The starting design is a nanobody against YetL, a helix-turn-helix transcriptional repressor from Bacillus subtilis. It sits across two mostly helical patches of the target and uses all three CDR loops.

Target sequence: MELKHLPKYKHITEHAETYANIDAGSLELFLSLFDISKKMNHVMEHYFAGRGLSEGKFKILMLLFDAKDHRLSPTELAKRSNVTKATITGLLDGLARDGFVSRRHHTEDKRKISIELTTEGKARLEQFLPGHFSKISAVMENYSDEEKDMFVKMLGDLFERLSVFKD

Starting design: QVQLQESGGGLVQPGGSLRLSCAASGFTLLAADMSWVRQAPGEGREWVSDIEAFEGNTFYADSVKGRFTIARDNVKNTLYLLMDSLKSDDTAVYYCARRLAFFKYNPKGYLHWGQGTQVTVSS

Modelled complex:
Amino acid sequence: MELKHLPKYKHITEHAETYANIDAGSLELFLSLFDISKKMNHVMEHYFAGRGLSEGKFKILMLLFDAKDHRLSPTELAKRSNVTKATITGLLDGLARDGFVSRRHHTEDKRKISIELTTEGKARLEQFLPGHFSKISAVMENYSDEEKDMFVKMLGDLFERLSVFKD
Amino acid sequence: QVQLQESGGGLVQPGGSLRLSCAASGFTLLAADMSWVRQAPGEGREWVSDIEAFEGNTFYADSVKGRFTIARDNVKNTLYLLMDSLKSDDTAVYYCARRLAFFKYNPKGYLHWGQGTQVTVSS
């Protein structure tokens, strides 16, 4: 994708010397990351929605799938999902309604609730995962191992440099 | 070529402290989900702690919560486990491991393991 030929970027790149601090290459790359991120979010949301899921619901299912005995507390789910307890409650209500998870009270302390992946939920997730991971692999298949390693290193560097936008 | 090299184990008295190090090469530690896992004599491997890629959210097994701290140094590309208030039950070989997100209890989700470092807690 050649961003410098898009209407919204052409003016800036053609007048880069007028804006003495602009590195046109850096600007194009940074803005490309925004465009790609927005596209990925849109594609993934549509993909999950077509399967009765969302990114948030899928993340909860994967956390439970990975957990010992496929059980976690709502507090632990909120922490690992990096969302509020209110958000987790809404996601769990939807997953429970769809038969993926169930709530269990502890036998020793009924105030404690664990969330468990149901037998049907586990089976449905296991049926979904091979195709899901195959699509991720297909998206990345044209990159060499060296290119993937370089991508990951550059993403790490970018992550650290975003502090420039924090005063 | 990915390598993980643990160090910092040793013999310590109950109540003592140790800092384990895991020097990583061949990948960027900041961008990896990393775990500490331990194996006591005659037992299976027990998950101890995680640090997530990028944001660095940390998680601990109940048996070590409040006593152990996982940390990373992105400049040195090194993972740490700071262990305080050590107990005899903490005696184990400690491994650092790189894993796929969401696969800490699935052996196939652990991509790379270190060689391990022995921690022995005895009076």
């Amino acid at each position: 994708m050649e961003l410098k030929h898009l209407p919204k970027y052409k003016h800036i790149t053609e007048h880069a010397e007028t804006y003495a601090n602009i590195d046109a290459g850096s600007l194009e790359l940074f803005l490309s990351l925004f465009d790609i991120s927005k596209k990925m979010n849109h594609v993934m949301e549509h993909y999950f929605a077509g399967r009765g899921l969302s990114e948030g619901k899928f993340k909860i299912l994967m956390l439970l799938f990975d957990a010992k005995d496929h059980r976690l507390s709502p507090t632990e789910l909120a922490k690992r999902s990096n969302v509020t307890k209110a958000t987790i409650t809404g996601l769990l209500d939807g997953l429970a309604r769809d038969g993926f998870v169930s709530r269990r009270h502890h036998t020793e302390d009924k105030r404690k609730i664990s969330i468990e992946l149901t037998t049907e939920g586990k089976a449905r997730l296991e049926q979904f995962l091979p195709g899901h991971f195959s699509k991720i692999s297909a998206v990345m298949e044209n990159y060499s191992d060296e290119e993937k390693d370089m991508f990951v290193k550059m993403l790490g560097d970018l992550f650290e440099r975003l502090s420039v936008f924090k005063d | 070529q990915v390598q993980l090299q643990e160090s910092g184990g040793g013999l310590v008295q109950p109540g003592g402290s140790l800092r384990l190090s895991c020097a990583a090469s061949g990948f960027t530690l900041l961008a990896a989900d990393m775990s500490w896992v331990r194996q006591a004599p005659g037992e299976g491997r027990e998950w101890v702690s995680d640090i997530e890629a990028f944001e660095g959210n940390t998680f601990y097994a109940d048996s070590v919560k409040g006593r152990f701290t996982i940390a990373r140094d992105n400049v040195k590309n090194t993972l740490y486990l700071l262990m305080d208030s050590l107990k005899s039950d903490d005696t184990a070989v400690y491994y650092c491991a790189r894993r796929l997100a969401f696969f800490k209890y699935n052996p196939k989700g652990y991509l790379h393991w270190g060689q391990g470092t022995q921690v022995t807690v005895s009076s």

Residues are numbered sequentially along each chain, not by an antibody scheme. On one patch, the binder's Leu30 and Phe54 rest against the C-terminal helix around target Phe159. On the other, CDR3 covers target Met62 and Leu63 and makes backbone hydrogen bonds to target Asp66, while the binder's Asp50 forms a salt bridge with target Arg80. All structures and changes in binding described here come from computation, not experiment. Each design is built on the best one so far, called the template, and compared with it.

The first design carries F59S, removing a CDR2 ring that lies against target Lys79 and Arg80. It is predicted to bind about as well as the start, which remains the template. Ser59 makes no lasting contact, and the binder's Asp50 loses its salt bridge, but its Arg99 also moves away from the like charge of target Arg80. These effects may offset each other.

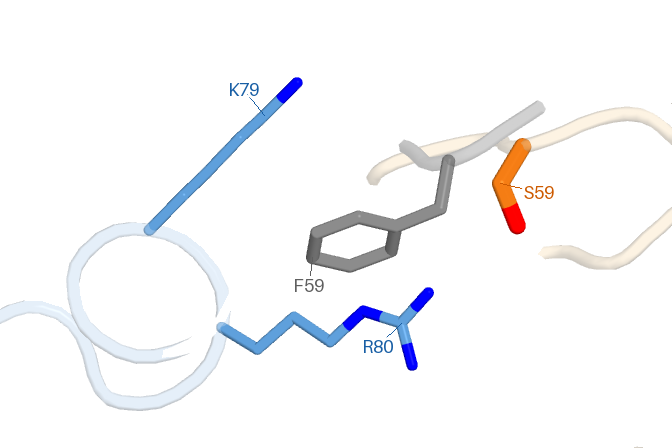
F59S is shown with target Lys79 and Arg80, the old side chain in gray, the new one in orange and the target's residues in blue. Throughout, dashed lines are the polar contacts of just the one model drawn; the text counts only contacts that most of the models share.

Also in CDR2, F54T replaces the ring that meets target Leu155 and Phe159. This is predicted to impair binding and is dropped. The complex cannot be modelled reliably, so the new contacts are unknown, but threonine is probably too small and polar to cover that hydrophobic surface.

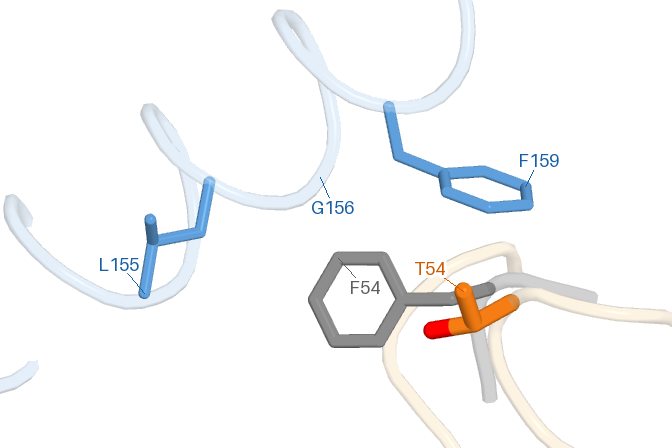
F54T is shown with target Leu155, Gly156 and Phe159.

E55W changes the neighboring CDR2 glutamate, which only grazes target Phe159. The design is predicted to bind better and becomes the template. Trp55 lies against Phe159, and its broad ring likely buries that side chain better than a carboxylate can, even though the binder's Phe102 gives up contact with target Lys59 and Leu63.

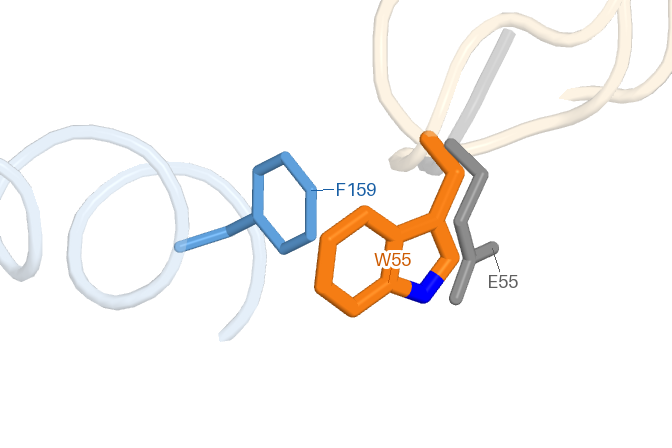
E55W appears beside target Phe159.

W55E+K104F+Y105E restores the glutamate facing target Phe159 and alters two CDR3 residues whose backbones bond to target Asp66. Of these, Lys104 sits near the like charge of target Arg80, and Tyr105 lies along target Asp66, Ala67 and Lys68. Predicted binding is essentially unchanged, and the template stays. Glu55 touches Phe159, but Phe104 now meets target Leu129 and Phe133, and Glu105 has no stable partner. The binder seems to have shifted, and the effects of the three replacements cannot be separated.

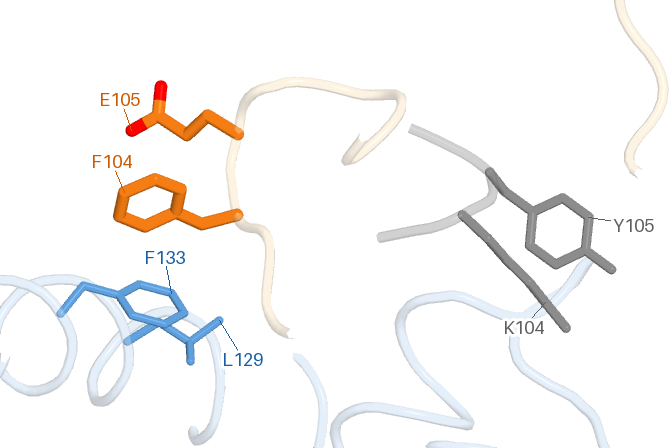
K104F+Y105E is shown with target Leu129 and Phe133, the old binder superimposed on the new pose.

Y105F removes only the hydroxyl from the tyrosine beside target Asp66, Ala67 and Lys68. It makes little difference to predicted binding and is not kept. Phe105 loses Lys68 but retains the other two contacts and the backbone hydrogen bond, which suggests that the hydroxyl is dispensable in this template.

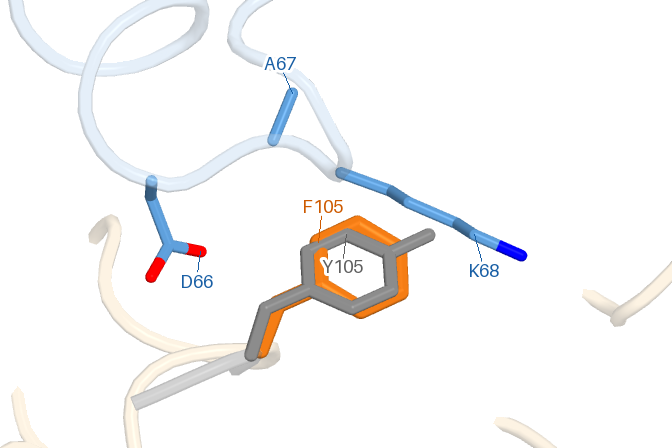
Y105F is drawn with target Asp66, Ala67 and Lys68.

Y105K puts a flexible, positive side chain in place of the same ring along target Asp66 to Lys68. This design is predicted to bind far worse and is discarded. No trustworthy pose emerges. Losing the ring while bringing a positive charge near target Lys68 is a plausible cause, since glutamate was tolerated here, albeit alongside other replacements.

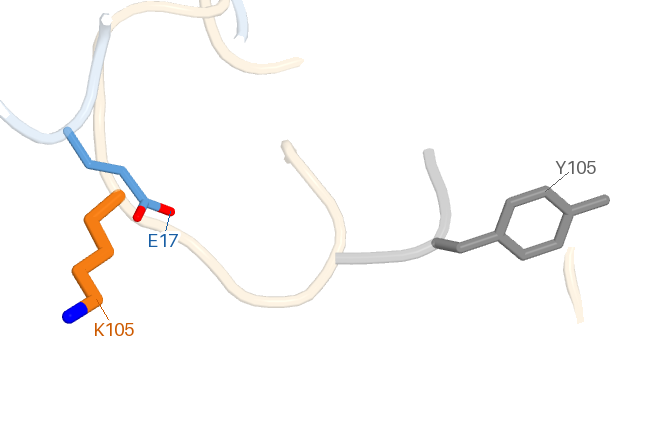
Y105K is shown with target Glu17, the old binder overlaid on the new pose.

Back in CDR2, W55L exchanges the tryptophan on target Phe159 for an aliphatic residue. Predicted binding holds level, and the template keeps Trp55. Leucine also reaches Phe159, so this contact appears to need hydrophobic surface more than an aromatic ring.

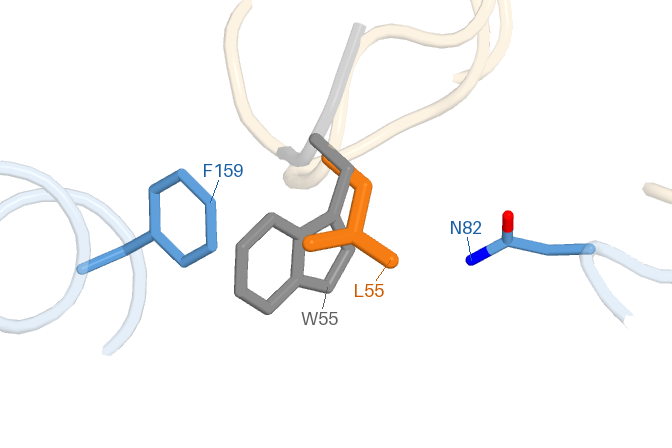
W55L appears with target Asn82 and Phe159.

F54W enlarges the ring that, in this template, touches target Leu155, Gly156 and Phe159. The replacement is predicted neither to improve nor to impair binding, so Phe54 stays. Trp54 covers the same residues, while the binder's Tyr105 loses its hold on target Asp66. The site apparently has room for a larger aromatic but gains nothing overall from it.

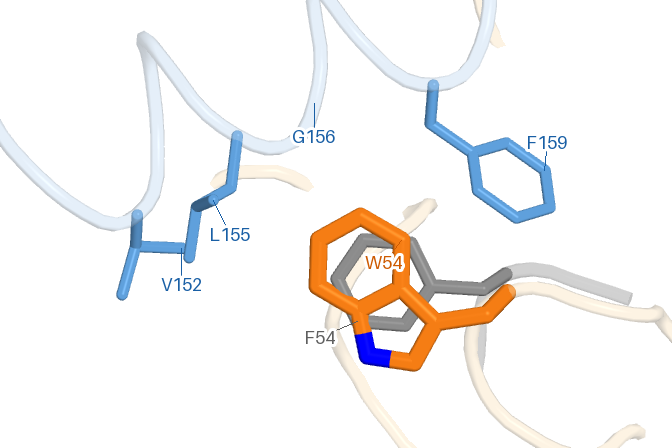
F54W is shown among target Val152, Leu155, Gly156 and Phe159.

W55V places a short, branched side chain where tryptophan meets target Phe159. The design is predicted to bind worse and is set aside. Val55 only brushes Phe159. Given the leucine result, hydrophobicity seems useful here only when the side chain is long enough to reach the target's ring.

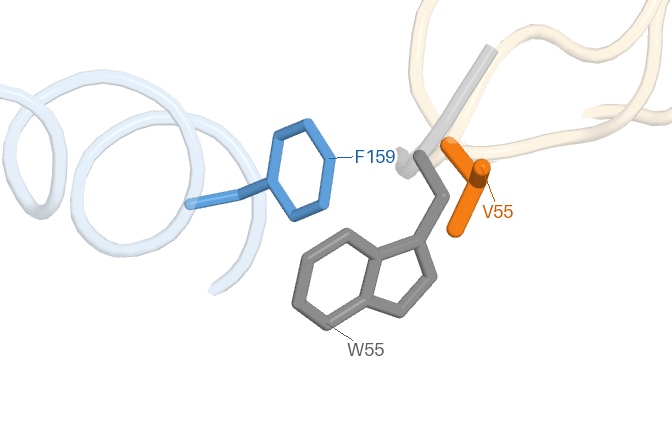
W55V is drawn next to target Phe159.

K104F, now on its own, replaces the CDR3 lysine that bonds through its backbone to target Asp66 and lies near target Arg80. It is predicted to improve binding, giving a new template with both Trp55 and Phe104. The backbone bond survives, and the ring settles against target Leu63 and Arg80. Trading a repelling charge for nonpolar contact is the likely benefit.

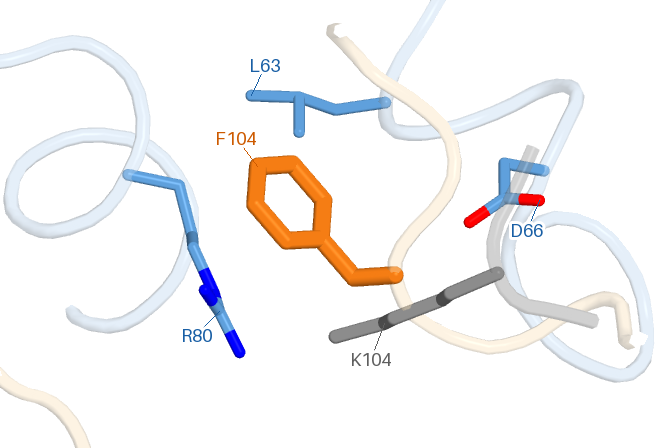
K104F is shown with target Leu63, Asp66 and Arg80.

On this template, W55E returns the tryptophan lying on target Phe159 to glutamate. The reversal is predicted to impair binding and is not adopted. Glu55 does contact Phe159, but a charged side chain is presumably a poorer partner for it, in agreement with the earlier E55W result.

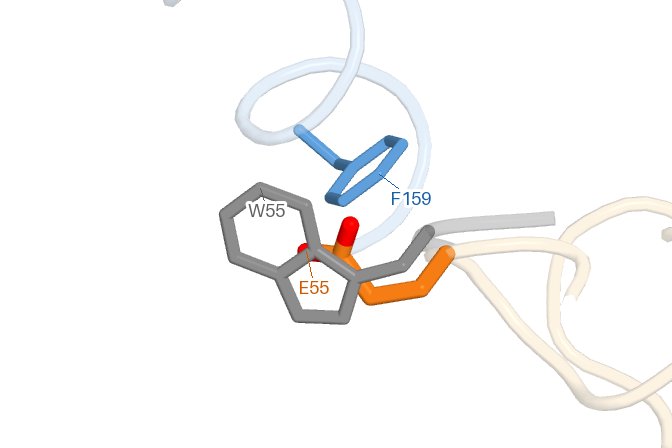
W55E appears beside target Phe159.

In CDR1, T28F puts a ring in place of a threonine that lightly touches target Lys153. The result is predicted to bind worse, so Thr28 remains. Phe28 reaches target Gly156, while the binder's Phe54 loses target Leu155. The added bulk may disturb the existing fit on this helix.

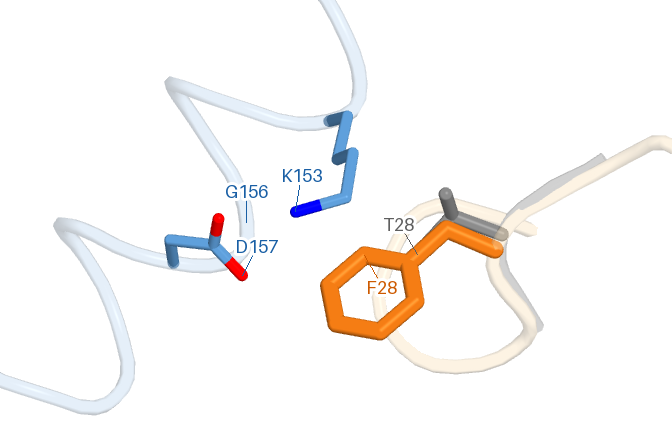
T28F is drawn with target Lys153, Gly156 and Asp157.

W55E+P107L+K108D again removes the tryptophan from target Phe159, and also changes two CDR3 residues that have no persistent contact with the target. This design is predicted to bind slightly better, and all three replacements pass into the template. Glu55 touches Phe159, while Leu107 and Asp108 find no stable partner. Since W55E alone was unfavorable on the same template, the CDR3 pair appears to compensate. The contacts do not explain how, and neither member can be credited alone.

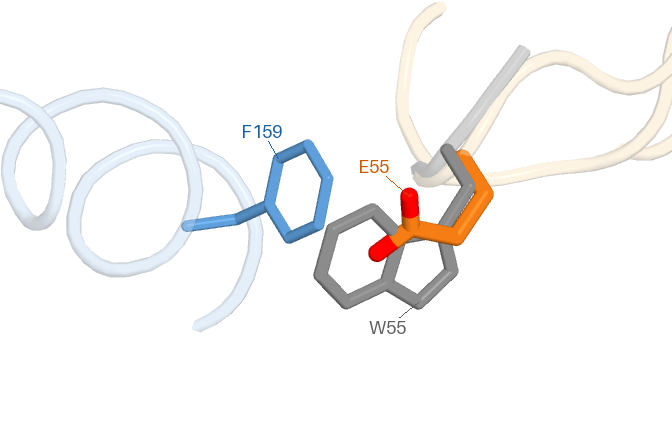
The W55E replacement of this design is shown with target Phe159.

L30N makes a polar residue of the CDR1 leucine resting on target Gly156, Phe159 and Glu160. Predicted binding is about the same, and Leu30 is retained. Asn30 no longer touches Phe159 but hydrogen-bonds to the Gly156 backbone and to Glu160, which may repay the lost hydrophobic contact.

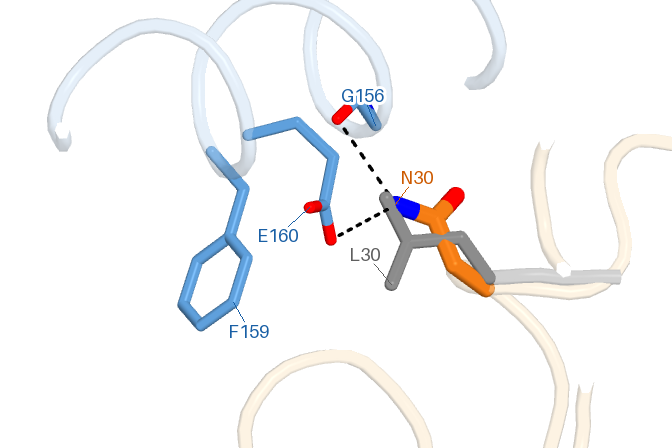
L30N appears with target Gly156, Phe159 and Glu160.

F103L alters a CDR3 ring whose contact in this template amounts to a brush with target Asp66. The design is predicted to bind far worse and is rejected. Leu103 actually gains contact with target Met62 and Phe133, although the binder's Phe54 loses target Leu155 and its Phe102 loses target Phe58. These shifts do not readily explain so large an effect; Phe103 may help hold the loop in shape.

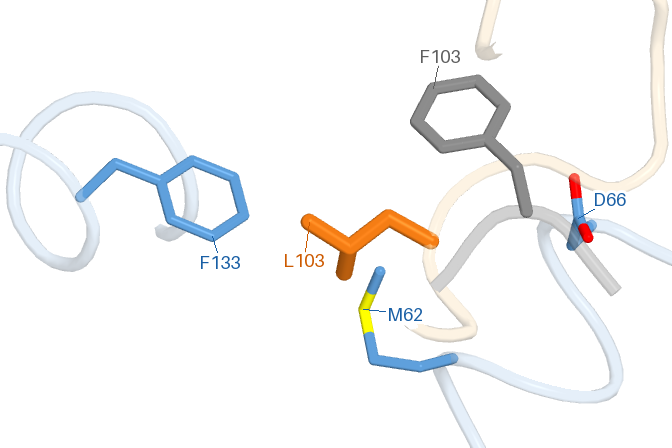
F103L is shown with target Met62, Asp66 and Phe133.

L30I+Y105F+N106R spans CDR1 and CDR3. In the template, Leu30 touches target Gly156, Phe159 and Glu160, and Tyr105 touches target Ala67, Leu72 and Arg80, with a hydrogen bond to the arginine. The binder's Tyr105 and Asn106 both make backbone bonds to target Asp66. The combination is predicted to impair binding, and the template stands. Ile30 keeps the same partners and both backbone bonds persist, with Arg106 also leaning on Asp66. However, the binder's Phe104 and Phe105 both lose target Arg80. That loss may matter, though no single replacement can be blamed.

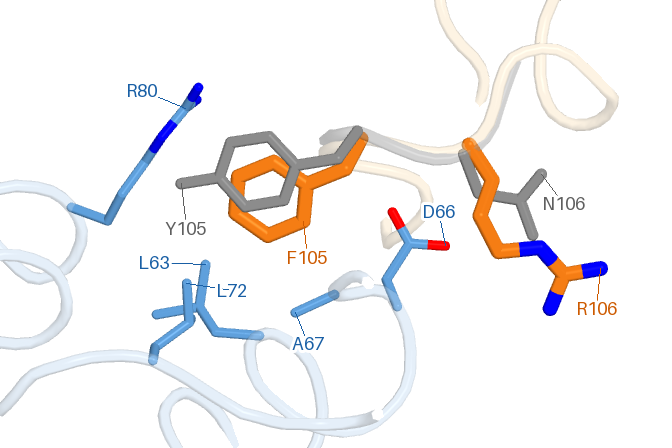
Y105F+N106R is drawn with target Leu63, Asp66, Ala67, Leu72 and Arg80.

The best design overall is the template produced by W55E+P107L+K108D, which differs from the start by K104F+P107L+K108D. It is predicted to bind far better than the starting design, with moderate confidence in the modelled interface.

Final design: QVQLQESGGGLVQPGGSLRLSCAASGFTLLAADMSWVRQAPGEGREWVSDIEAFEGNTFYADSVKGRFTIARDNVKNTLYLLMDSLKSDDTAVYYCARRLAFFFYNLDGYLHWGQGTQVTVSS

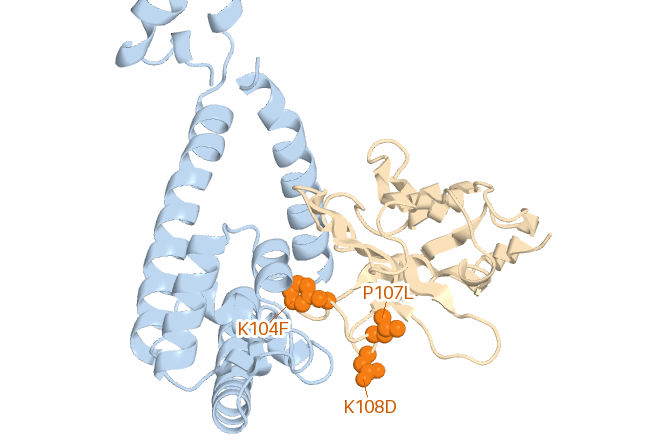
The whole final complex is shown with the target in pale blue, the binder in pale orange and the side chains of K104F+P107L+K108D as orange spheres.

Against YetL, the predictions favor an aromatic CDR3 whose backbone at positions 104 to 106 bonds to target Asp66. The binder's Phe102 covers target Phe58, Met62 and Phe133, and phenylalanine suits position 104 better than lysine, between target Leu63 and Arg80. Phe103 is worth keeping despite its sparse contacts, as is a ring at 105, and Leu107 with Asp108 is favored as a pair. Target Arg80 also takes salt bridges from the binder's Asp50 and Glu52, although neither was varied.

Around target Phe159, the predictions favor an aromatic at binder position 54. At 55, tryptophan does better than glutamate in single replacements and leucine matches tryptophan, though neither was tried with Leu107 and Asp108. Binder position 30 accepts leucine or a hydrogen-bonding asparagine, and on the other patch position 59 tolerates serine. The replacements they disfavor are a short side chain at 54 or 55, a bulky ring at 28 and, most strongly, leucine at 103 or lysine at 105.